Q: What chemical problem does this site pose for a binder? The target is the hydrogenase maturation factor HypA, from Chloroflexota, and the starting binder is a 74-residue miniprotein.
Target sequence: MDGGTLKLMHEHALTQTLLELALKNAEGKRIVAVNLLLGEFSDERPEAIQFHWENISKGTQAEGAQLLFRPAQAEMKCLDCEAVFHPKDEEAECPNCKGYRVKLLSGDDVRLESIDVE
Starting binder: NPELRARRLMKDKDFDRVRVKFIKSAVTGAYYILLFAREKKDPDGEILVGAFKFKDKKEAEAAYKRVIAIIRAN

In silico complex, binder last:
Amino acid sequence: MDGGTLKLMHEHALTQTLLELALKNAEGKRIVAVNLLLGEFSDERPEAIQFHWENISKGTQAEGAQLLFRPAQAEMKCLDCEAVFHPKDEEAECPNCKGYRVKLLSGDDVRLESIDVE
Amino acid sequence: NPELRARRLMKDKDFDRVRVKFIKSAVTGAYYILLFAREKKDPDGEILVGAFKFKDKKEAEAAYKRVIAIIRAN
């Protein structure tokens, strides 16, 4: 399986997860908009997510919902001093202790922020 | 400098694996070289130890290839 096929499978699986979460949070209400956080280190393409969403949402309360993508800064935690920060410029360096031992908490994928229901 | 950071990580005895990822950000359109390392004492704890931004794809690809060579050379 080549890298292009793996990417498509990941984007489809991600979109399925987002849809399932949105429907759960809607508690049976019709979803008119889905607000998504697009992490700055994500290579997930909004147009691919939109395409999969339109296909898999047919017949659900999310059919026809507008997908709204908002950029999100990556969030990191320093393993040495436990500072939580957003990365600056070209390096993932702790701004408090200058250590390089940092863990990415978020910002490499797409997350459900909220839904708008009728 | 992603090459310098990679050489540093390969020498750090607290890490037993270095991985590099090349991406184009869907948010910024920039290219990133992301360096990850796994701590020996936490085999499930891969950490981000470098994020290097490039505007030019060819420059990013060249840097990525040099980092790959460093990692493979051990």

A: The site is mixed. Greasy side chains, the target's Leu38, Phe41, Met76 and Leu104, sit among acids such as Glu40, Asp43, Glu90 and Glu91 and bases such as Arg101 and Lys103. A binder must cover the grease without stranding charges or setting like against like. The starting design lays three strands and a loop here, and its third strand pairs backbone to backbone with the target's Val102. All binding effects discussed here are computed predictions, as are the structures; nothing has been measured.

Q: The first trial is A51L. What does that position do?

A: Ala51 is on the binder's third strand, where its small side chain lies against the target's Phe41 and its backbone hydrogen-bonds with that of Glu91. Predicted binding is improved, so A51L joins the baseline. Leu51 still covers Phe41 and also reaches the target's Pro87, while its backbone bond moves to Glu90. A likely reason is that a larger nonpolar side chain buries more greasy surface.

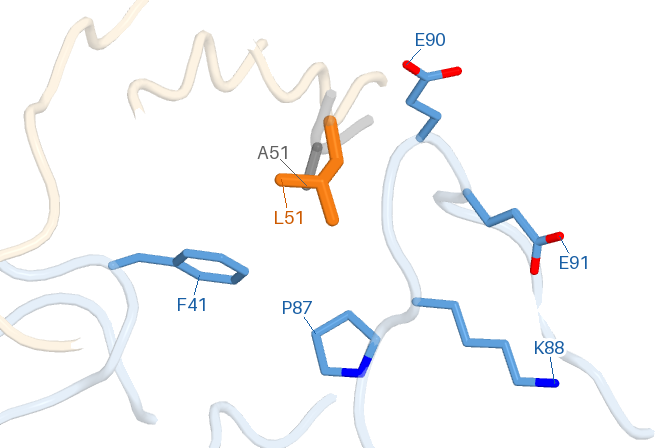
A51L with the old side chain in gray, the new one in orange and target residues, including Phe41, Pro87 and Glu90, in blue. Here and below, any dashes link polar atoms that lie close in one sampled model; a bond that most other predictions lack is treated as absent in the text.

Q: Next is K21V, on the first strand. What is at stake?

A: Lys21 forms a salt bridge with the target's Asp108, a plain pairing of opposite charges. Predicted binding is essentially unchanged without it, and the baseline keeps Lys21. Val21 makes no lasting contact with the target. Perhaps the salt bridge earns little overall, since both charges must give up water to form it.

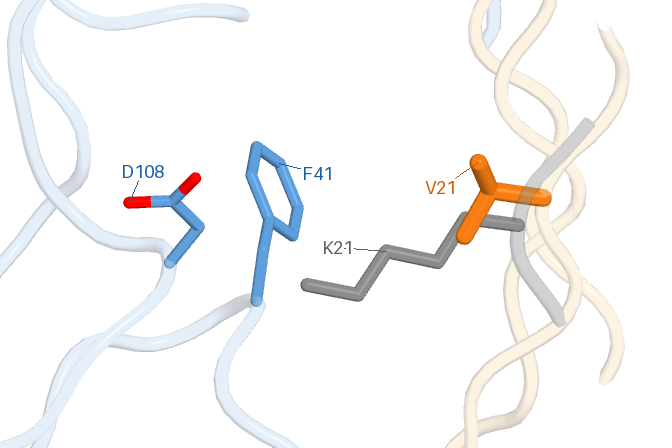
K21V, shown with the target's Phe41 and Asp108.

Q: What about I47L, back on the third strand?

A: Ile47 lies against the target's Tyr100, Arg101 and Val102. The substitution is expected to enhance affinity, and Leu47 enters the baseline beside Leu51. Leu47 keeps Arg101 and Val102 but gives up Tyr100. The two side chains are equally greasy and equal in size, differing only in branching, so the contacts do not explain the gain.

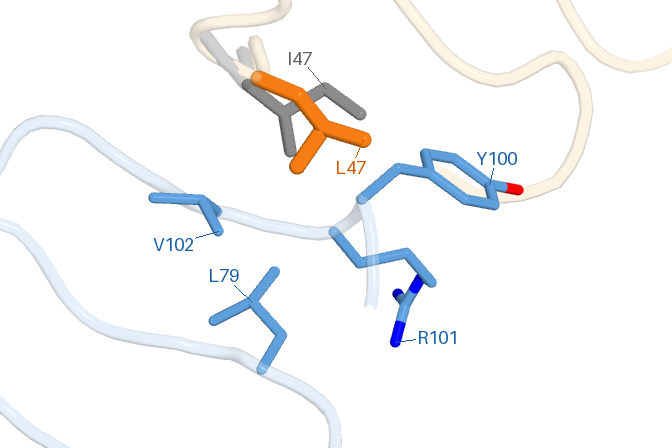
I47L beside the target's Leu79, Tyr100, Arg101 and Val102.

Q: And R17G, in a binder loop?

A: Arg17 has no lasting contact with the target. Predicted binding stays about level, and the substitution is not adopted. Gly17 touches nothing there either, which fits a position that takes no direct part in the interface.

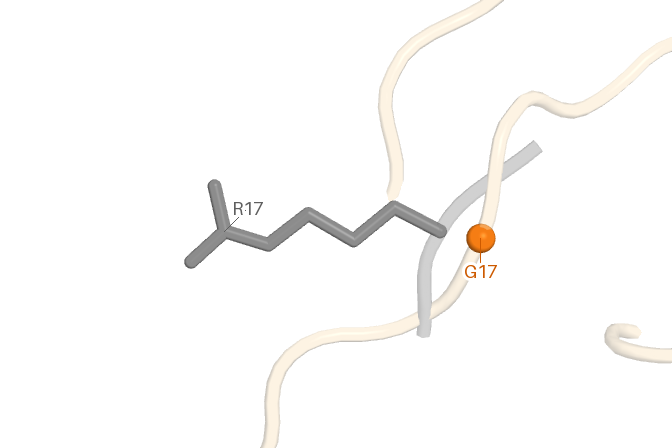
R17G, with no target residue close enough to be drawn.

Q: The next trial combines F36M + K41V + L47M. What do the three original residues do?

A: Phe36, on the second strand, covers the target's Leu104. Lys41, in a loop, sits near Arg101, like charge beside like. Leu47 rests against Arg101 and Val102. Predicted binding is strongly reduced, and all three substitutions are dropped. Met47 keeps its predecessor's contacts, Val41 makes none that last, and Met36 loses Leu104. Losing that aromatic cover may contribute, but the trial cannot separate the three.

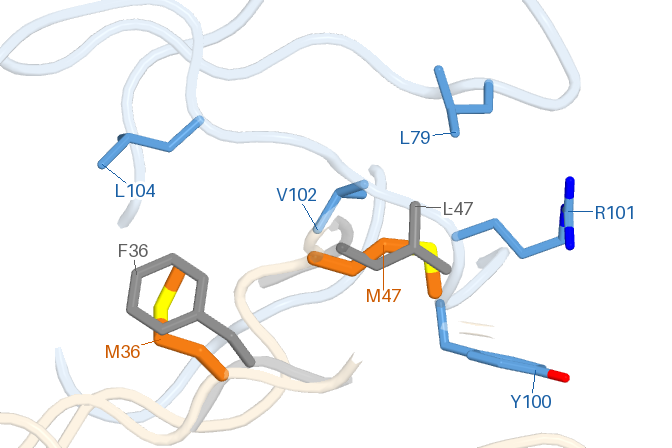
L47M and F36M, with target residues including Arg101, Val102 and Leu104.

Q: Now F15L + E39K + E46S, all in loops. What do these residues touch?

A: Phe15 has no stable contact in the baseline. Glu39 forms a salt bridge with the target's Arg101, and Glu46 only grazes Lys103. The trio is expected to reduce affinity, and the baseline stands. Lys39 still lies against Arg101, but now as positive against positive, a plausible source of harm. Leu15 just brushes Tyr100, and Ser46 grazes Lys103 as before. Elsewhere, the binder's Phe36 loses Leu104 and Ala26 loses its backbone bond to Ser42, so the blame cannot be fixed on one substitution.

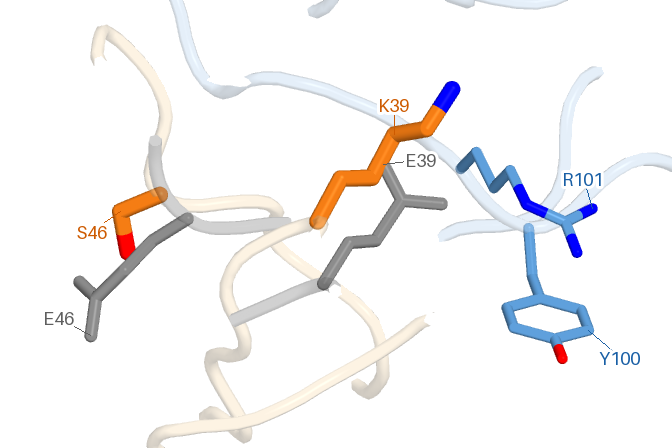
E39K and E46S, with the target's Tyr100 and Arg101.

Q: What does E59A do, on the second helix?

A: Glu59 does not touch the target. Predicted binding is unchanged to any meaningful degree, and Glu59 stays for now. Ala59 is equally remote from the target, so a neutral result is unsurprising.

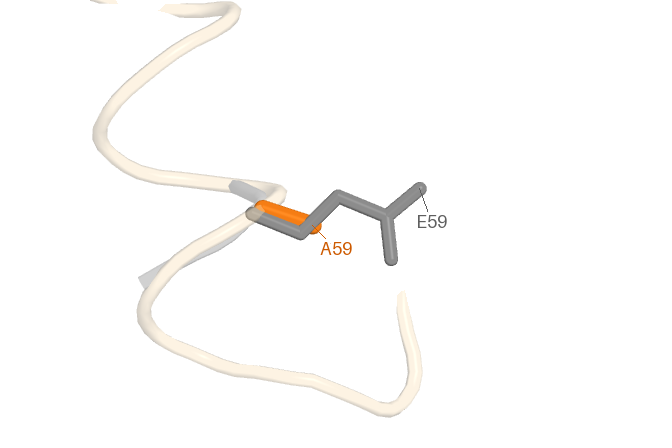
E59A, with no target residue near enough to be drawn.

Q: Next come D14A + A26V + L48Q. Where do they sit?

A: Asp14 is in a loop, without a stable target contact. Ala26, in another loop, lies against the target's Leu38 and shares a backbone bond with Ser42. Leu48, on the third strand, covers Met76 while its backbone pairs with Val102. Predicted binding falls sharply, and none of the three is kept. Yet the listed contacts at all three positions survive. One inference is that Gln48 sets a polar amide against greasy Met76, although Val26 and Ala14 cannot be cleared.

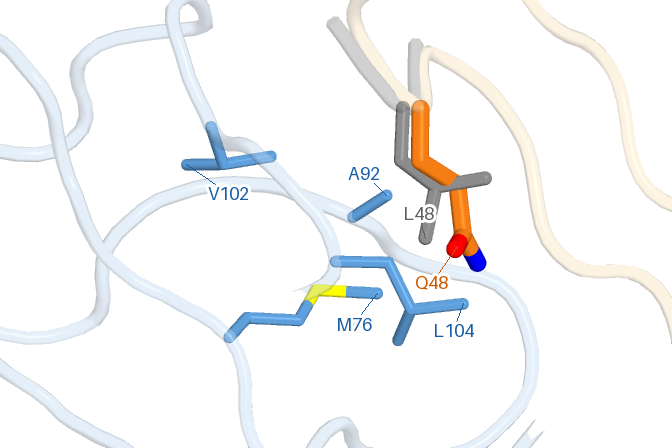
L48Q among the target's Met76, Ala92, Val102 and Leu104.

Q: The following trial changes the third strand three times: L47I + L48F + L51R. What is being replaced?

A: Leu47 touches the target's Arg101 and Val102, Leu48 covers Met76, and Leu51 lies against Phe41, Glu90 and Glu91. The combined result is a near tie, so the three leucines remain. Ile47 keeps only Arg101. Phe48 retains Met76 and spreads to Lys103 and Leu104. Arg51 stays on Phe41 and its backbone bonds to Glu90. The binder's Arg5 also regains a salt bridge with Glu91. Gains and losses may cancel here, and the trial does not show which substitution does what.

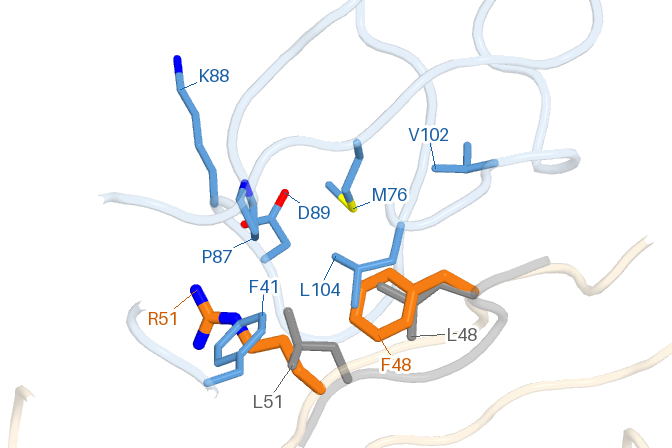
L48F and L51R, with target residues including Phe41, Met76 and Leu104.

Q: What happens with F22M, on the first strand?

A: Phe22 only skims the target's Asp43. Predicted binding is unchanged, and Phe22 stays. Met22 skims the same residue, so swapping one nonpolar side chain for another alters little at the interface.

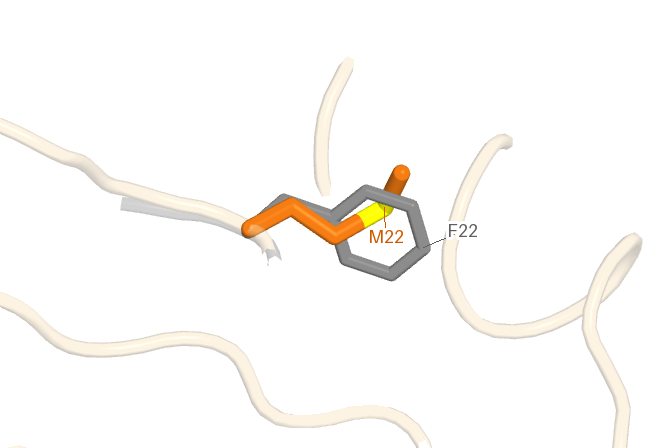
F22M, with no target residue close enough to be drawn.

Q: Position 22 returns in F22R + K24S + G50L. What do the other two contribute beforehand?

A: Lys24, on the same strand as Phe22, grazes the target's Ser42 and Asp43, while Gly50, on the third strand, grazes Ala92. The trio comes out level with the baseline and is not carried forward. Arg22 and Leu50 make the same light contacts as before, and the backbone of Ser24 hydrogen-bonds to Asp43. Elsewhere, the binder's Asp42 gains a salt bridge with Arg101, while Ala26 trades its bond to Ser42 for contact with Pro46. These modest exchanges may offset one another.

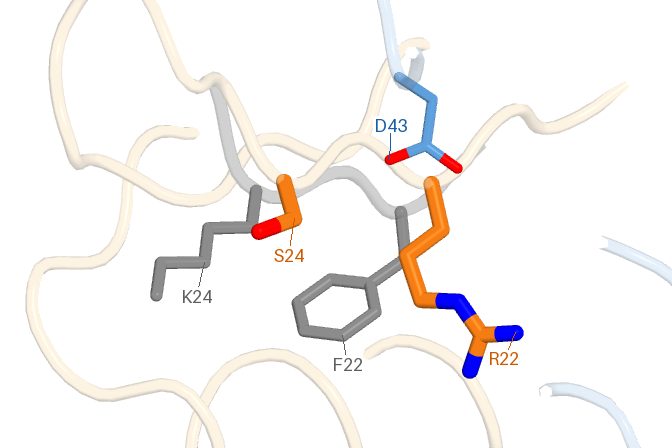
K24S and F22R beside the target's Asp43.

Q: Now K24N + F36M + L47I. What does the baseline have there?

A: Lys24 makes its light contacts with the target's Ser42 and Asp43, Phe36 covers Leu104, and Leu47 lies against Arg101 and Val102. Predicted binding is reduced, and the baseline is untouched. Asn24 gains hydrogen bonds to the target's Arg45, and Ile47 keeps both of its neighbours, but Met36 again loses Leu104. That lost cover is a reasonable suspect, though not an isolated one.

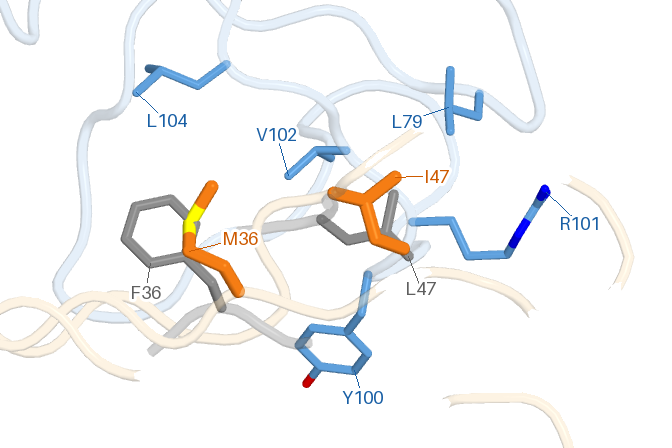
L47I and F36M, with target residues including Arg101, Val102 and Leu104.

Q: What about K13P, in the loop after the first helix?

A: Lys13 has no lasting target contact. Predicted affinity holds steady, and Lys13 stays. Pro13 makes no contact of its own. Around the target's Glu40, Phe41 and Ser42, several of the binder's hydrogen bonds change partners, and Val27 leaves Leu38. The contacts do not show how so distant a change would cause this.

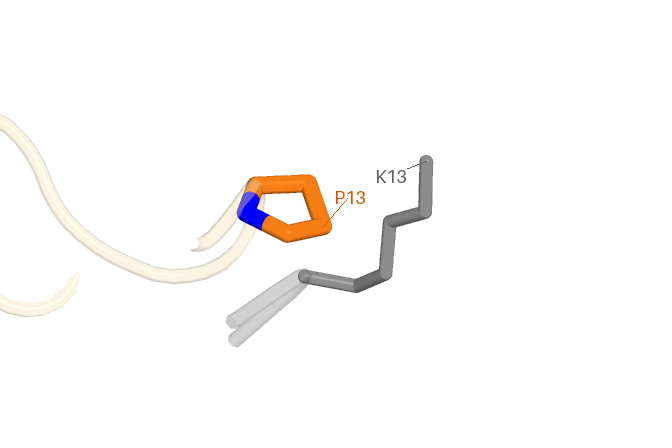
K13P, with no target residue near enough to be drawn.

Q: Then S25D, on the first strand?

A: The side chain of Ser25 hydrogen-bonds to the backbone of the target's Glu40. The substitution is expected to reduce affinity, so Ser25 is retained. Asp25 only grazes Glu40, and the binder's Val27 loses both Leu38 and Glu40. Placing one acid next to another is the likely problem.

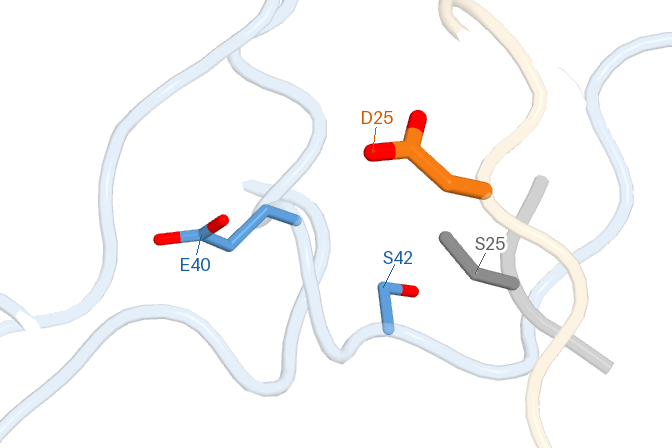
S25D beside the target's Glu40 and Ser42.

Q: The next trial is I23V + Y31W + E59A. What do these positions do?

A: Ile23, on the first strand, lies against the target's Phe41 and Asp43. Tyr31, on the second strand, and Glu59 have no lasting target contact. Predicted binding is improved, and all three substitutions enter the baseline. Val23 keeps both of its neighbours, while Trp31 and Ala59 still touch nothing on the target. Nearby, Lys21 now bonds to the backbone of Phe41 and lies against Asp43. Since E59A alone is neutral, the gain probably comes from I23V, Y31W or the combination; the contacts do not say which.

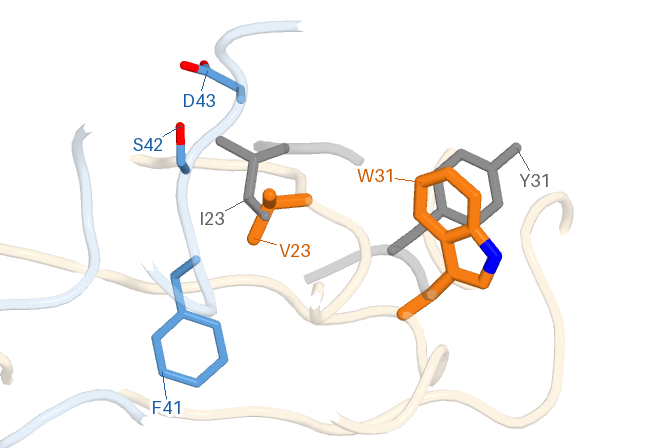
I23V and Y31W, with the target's Phe41, Ser42 and Asp43.

Q: Position 51 comes up again with L51F. What does the leucine hold?

A: Leu51 lies against the target's Phe41 and Glu90. Predicted binding is reduced, and Leu51 stays. Phe51 actually spreads further, reaching Met76, Pro87 and Ala92 as well as the acids from Asp89 to Glu91. Meanwhile, the binder's Val23 loses Phe41, and Lys21 loses both Phe41 and Asp43. The bulkier ring may gain its reach at the first strand's expense.

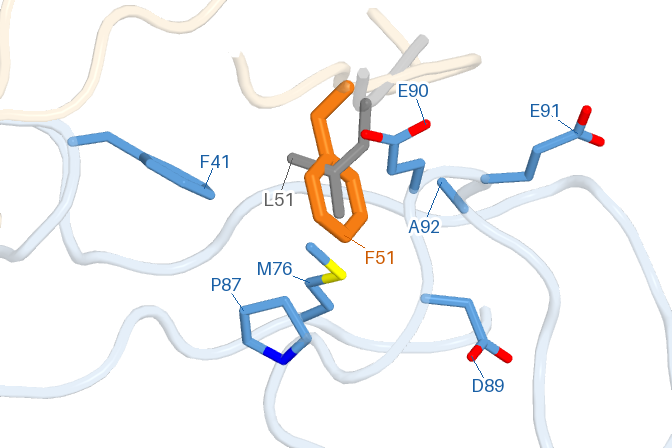
L51F among target residues including Phe41, Met76, Pro87 and Glu90.

Q: And F52N, next door?

A: Phe52 merely brushes the target's Glu90. Predicted binding is unchanged, and the baseline keeps Phe52. Asn52 brushes Glu90 too, so even a switch from aromatic to polar seems to matter little where contact is this light.

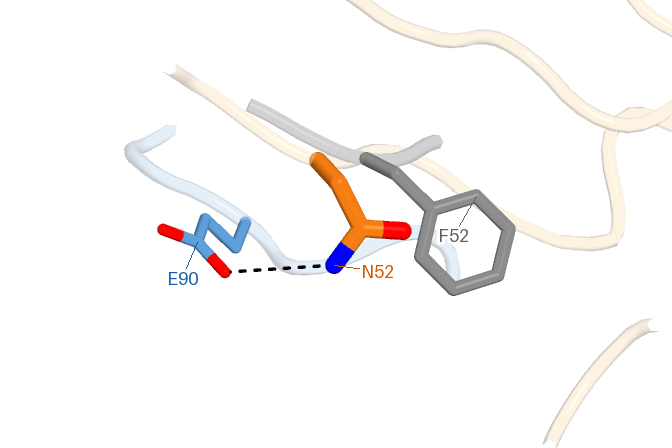
F52N beside the target's Glu90.

Q: What does E39D do to the salt bridge at position 39?

A: Glu39 pairs with the target's Arg101 and lies along it. Predicted binding is about the same after the substitution, and Glu39 remains. Asp39, one carbon shorter, only grazes Arg101, and the salt bridge is gone. Its negative charge still suits a basic neighbour, which may be why the loss costs so little.

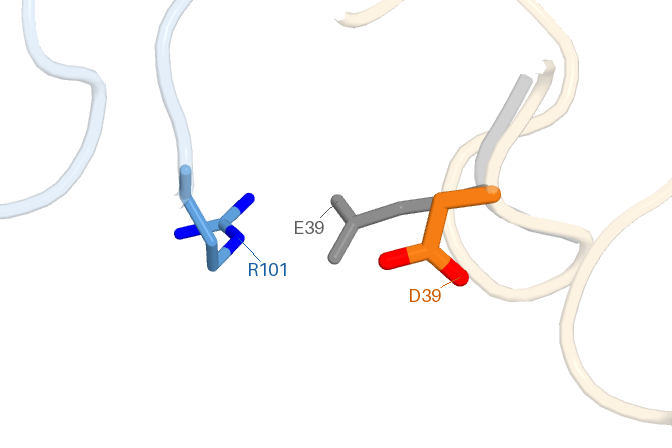
E39D beside the target's Arg101.

Q: Which design stands at the end, and what does it carry?

A: It is the starting binder with A51L, I47L, I23V, Y31W and E59A, and its predicted binding is much better than the start's.
Final binder: NPELRARRLMKDKDFDRVRVKFVKSAVTGAWYILLFAREKKDPDGELLVGLFKFKDKKAAEAAYKRVIAIIRAN

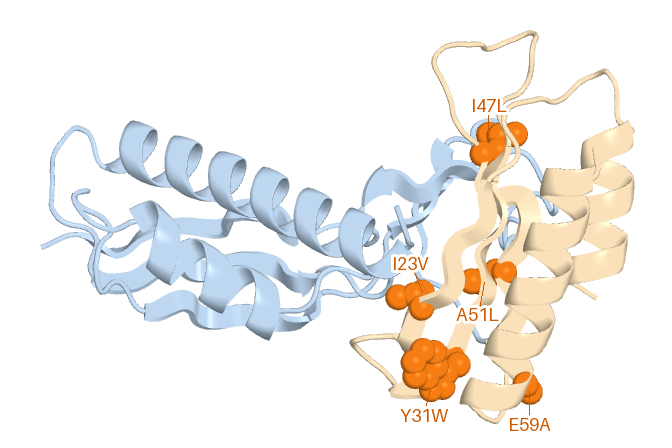
The whole final complex, with the target in pale blue, the binder in pale orange and the changed side chains as orange spheres.

Q: So what does this target want from a binder?

A: The predictions favor a greasy third strand. At position 51, leucine over the target's Phe41 does better than alanine or phenylalanine, so the aim is to fill the space without overfilling it; arginine is tolerated only in a neutral trio. At 47, leucine beats isoleucine when tested alone. At 48, leucine suits Met76, phenylalanine passes in company, and glutamine appears in a trio that fails badly.

On the second strand, keeping Phe36 over Leu104 looks prudent: methionine there features in two losing combinations, though never alone. On the first strand, valine at 23 belongs to a winning trio, and position 25 needs a small, uncharged side chain such as serine, not an acid beside Glu40.

Near Arg101, position 39 accepts either acid, while lysine is a suspect in a losing trio. The salt bridges tested at 21 and 39 look dispensable one at a time, so charge is best used to avoid clashes. Positions 13, 17, 22, 52 and 59 tolerate the single substitutions tried, leaving them open to other design needs.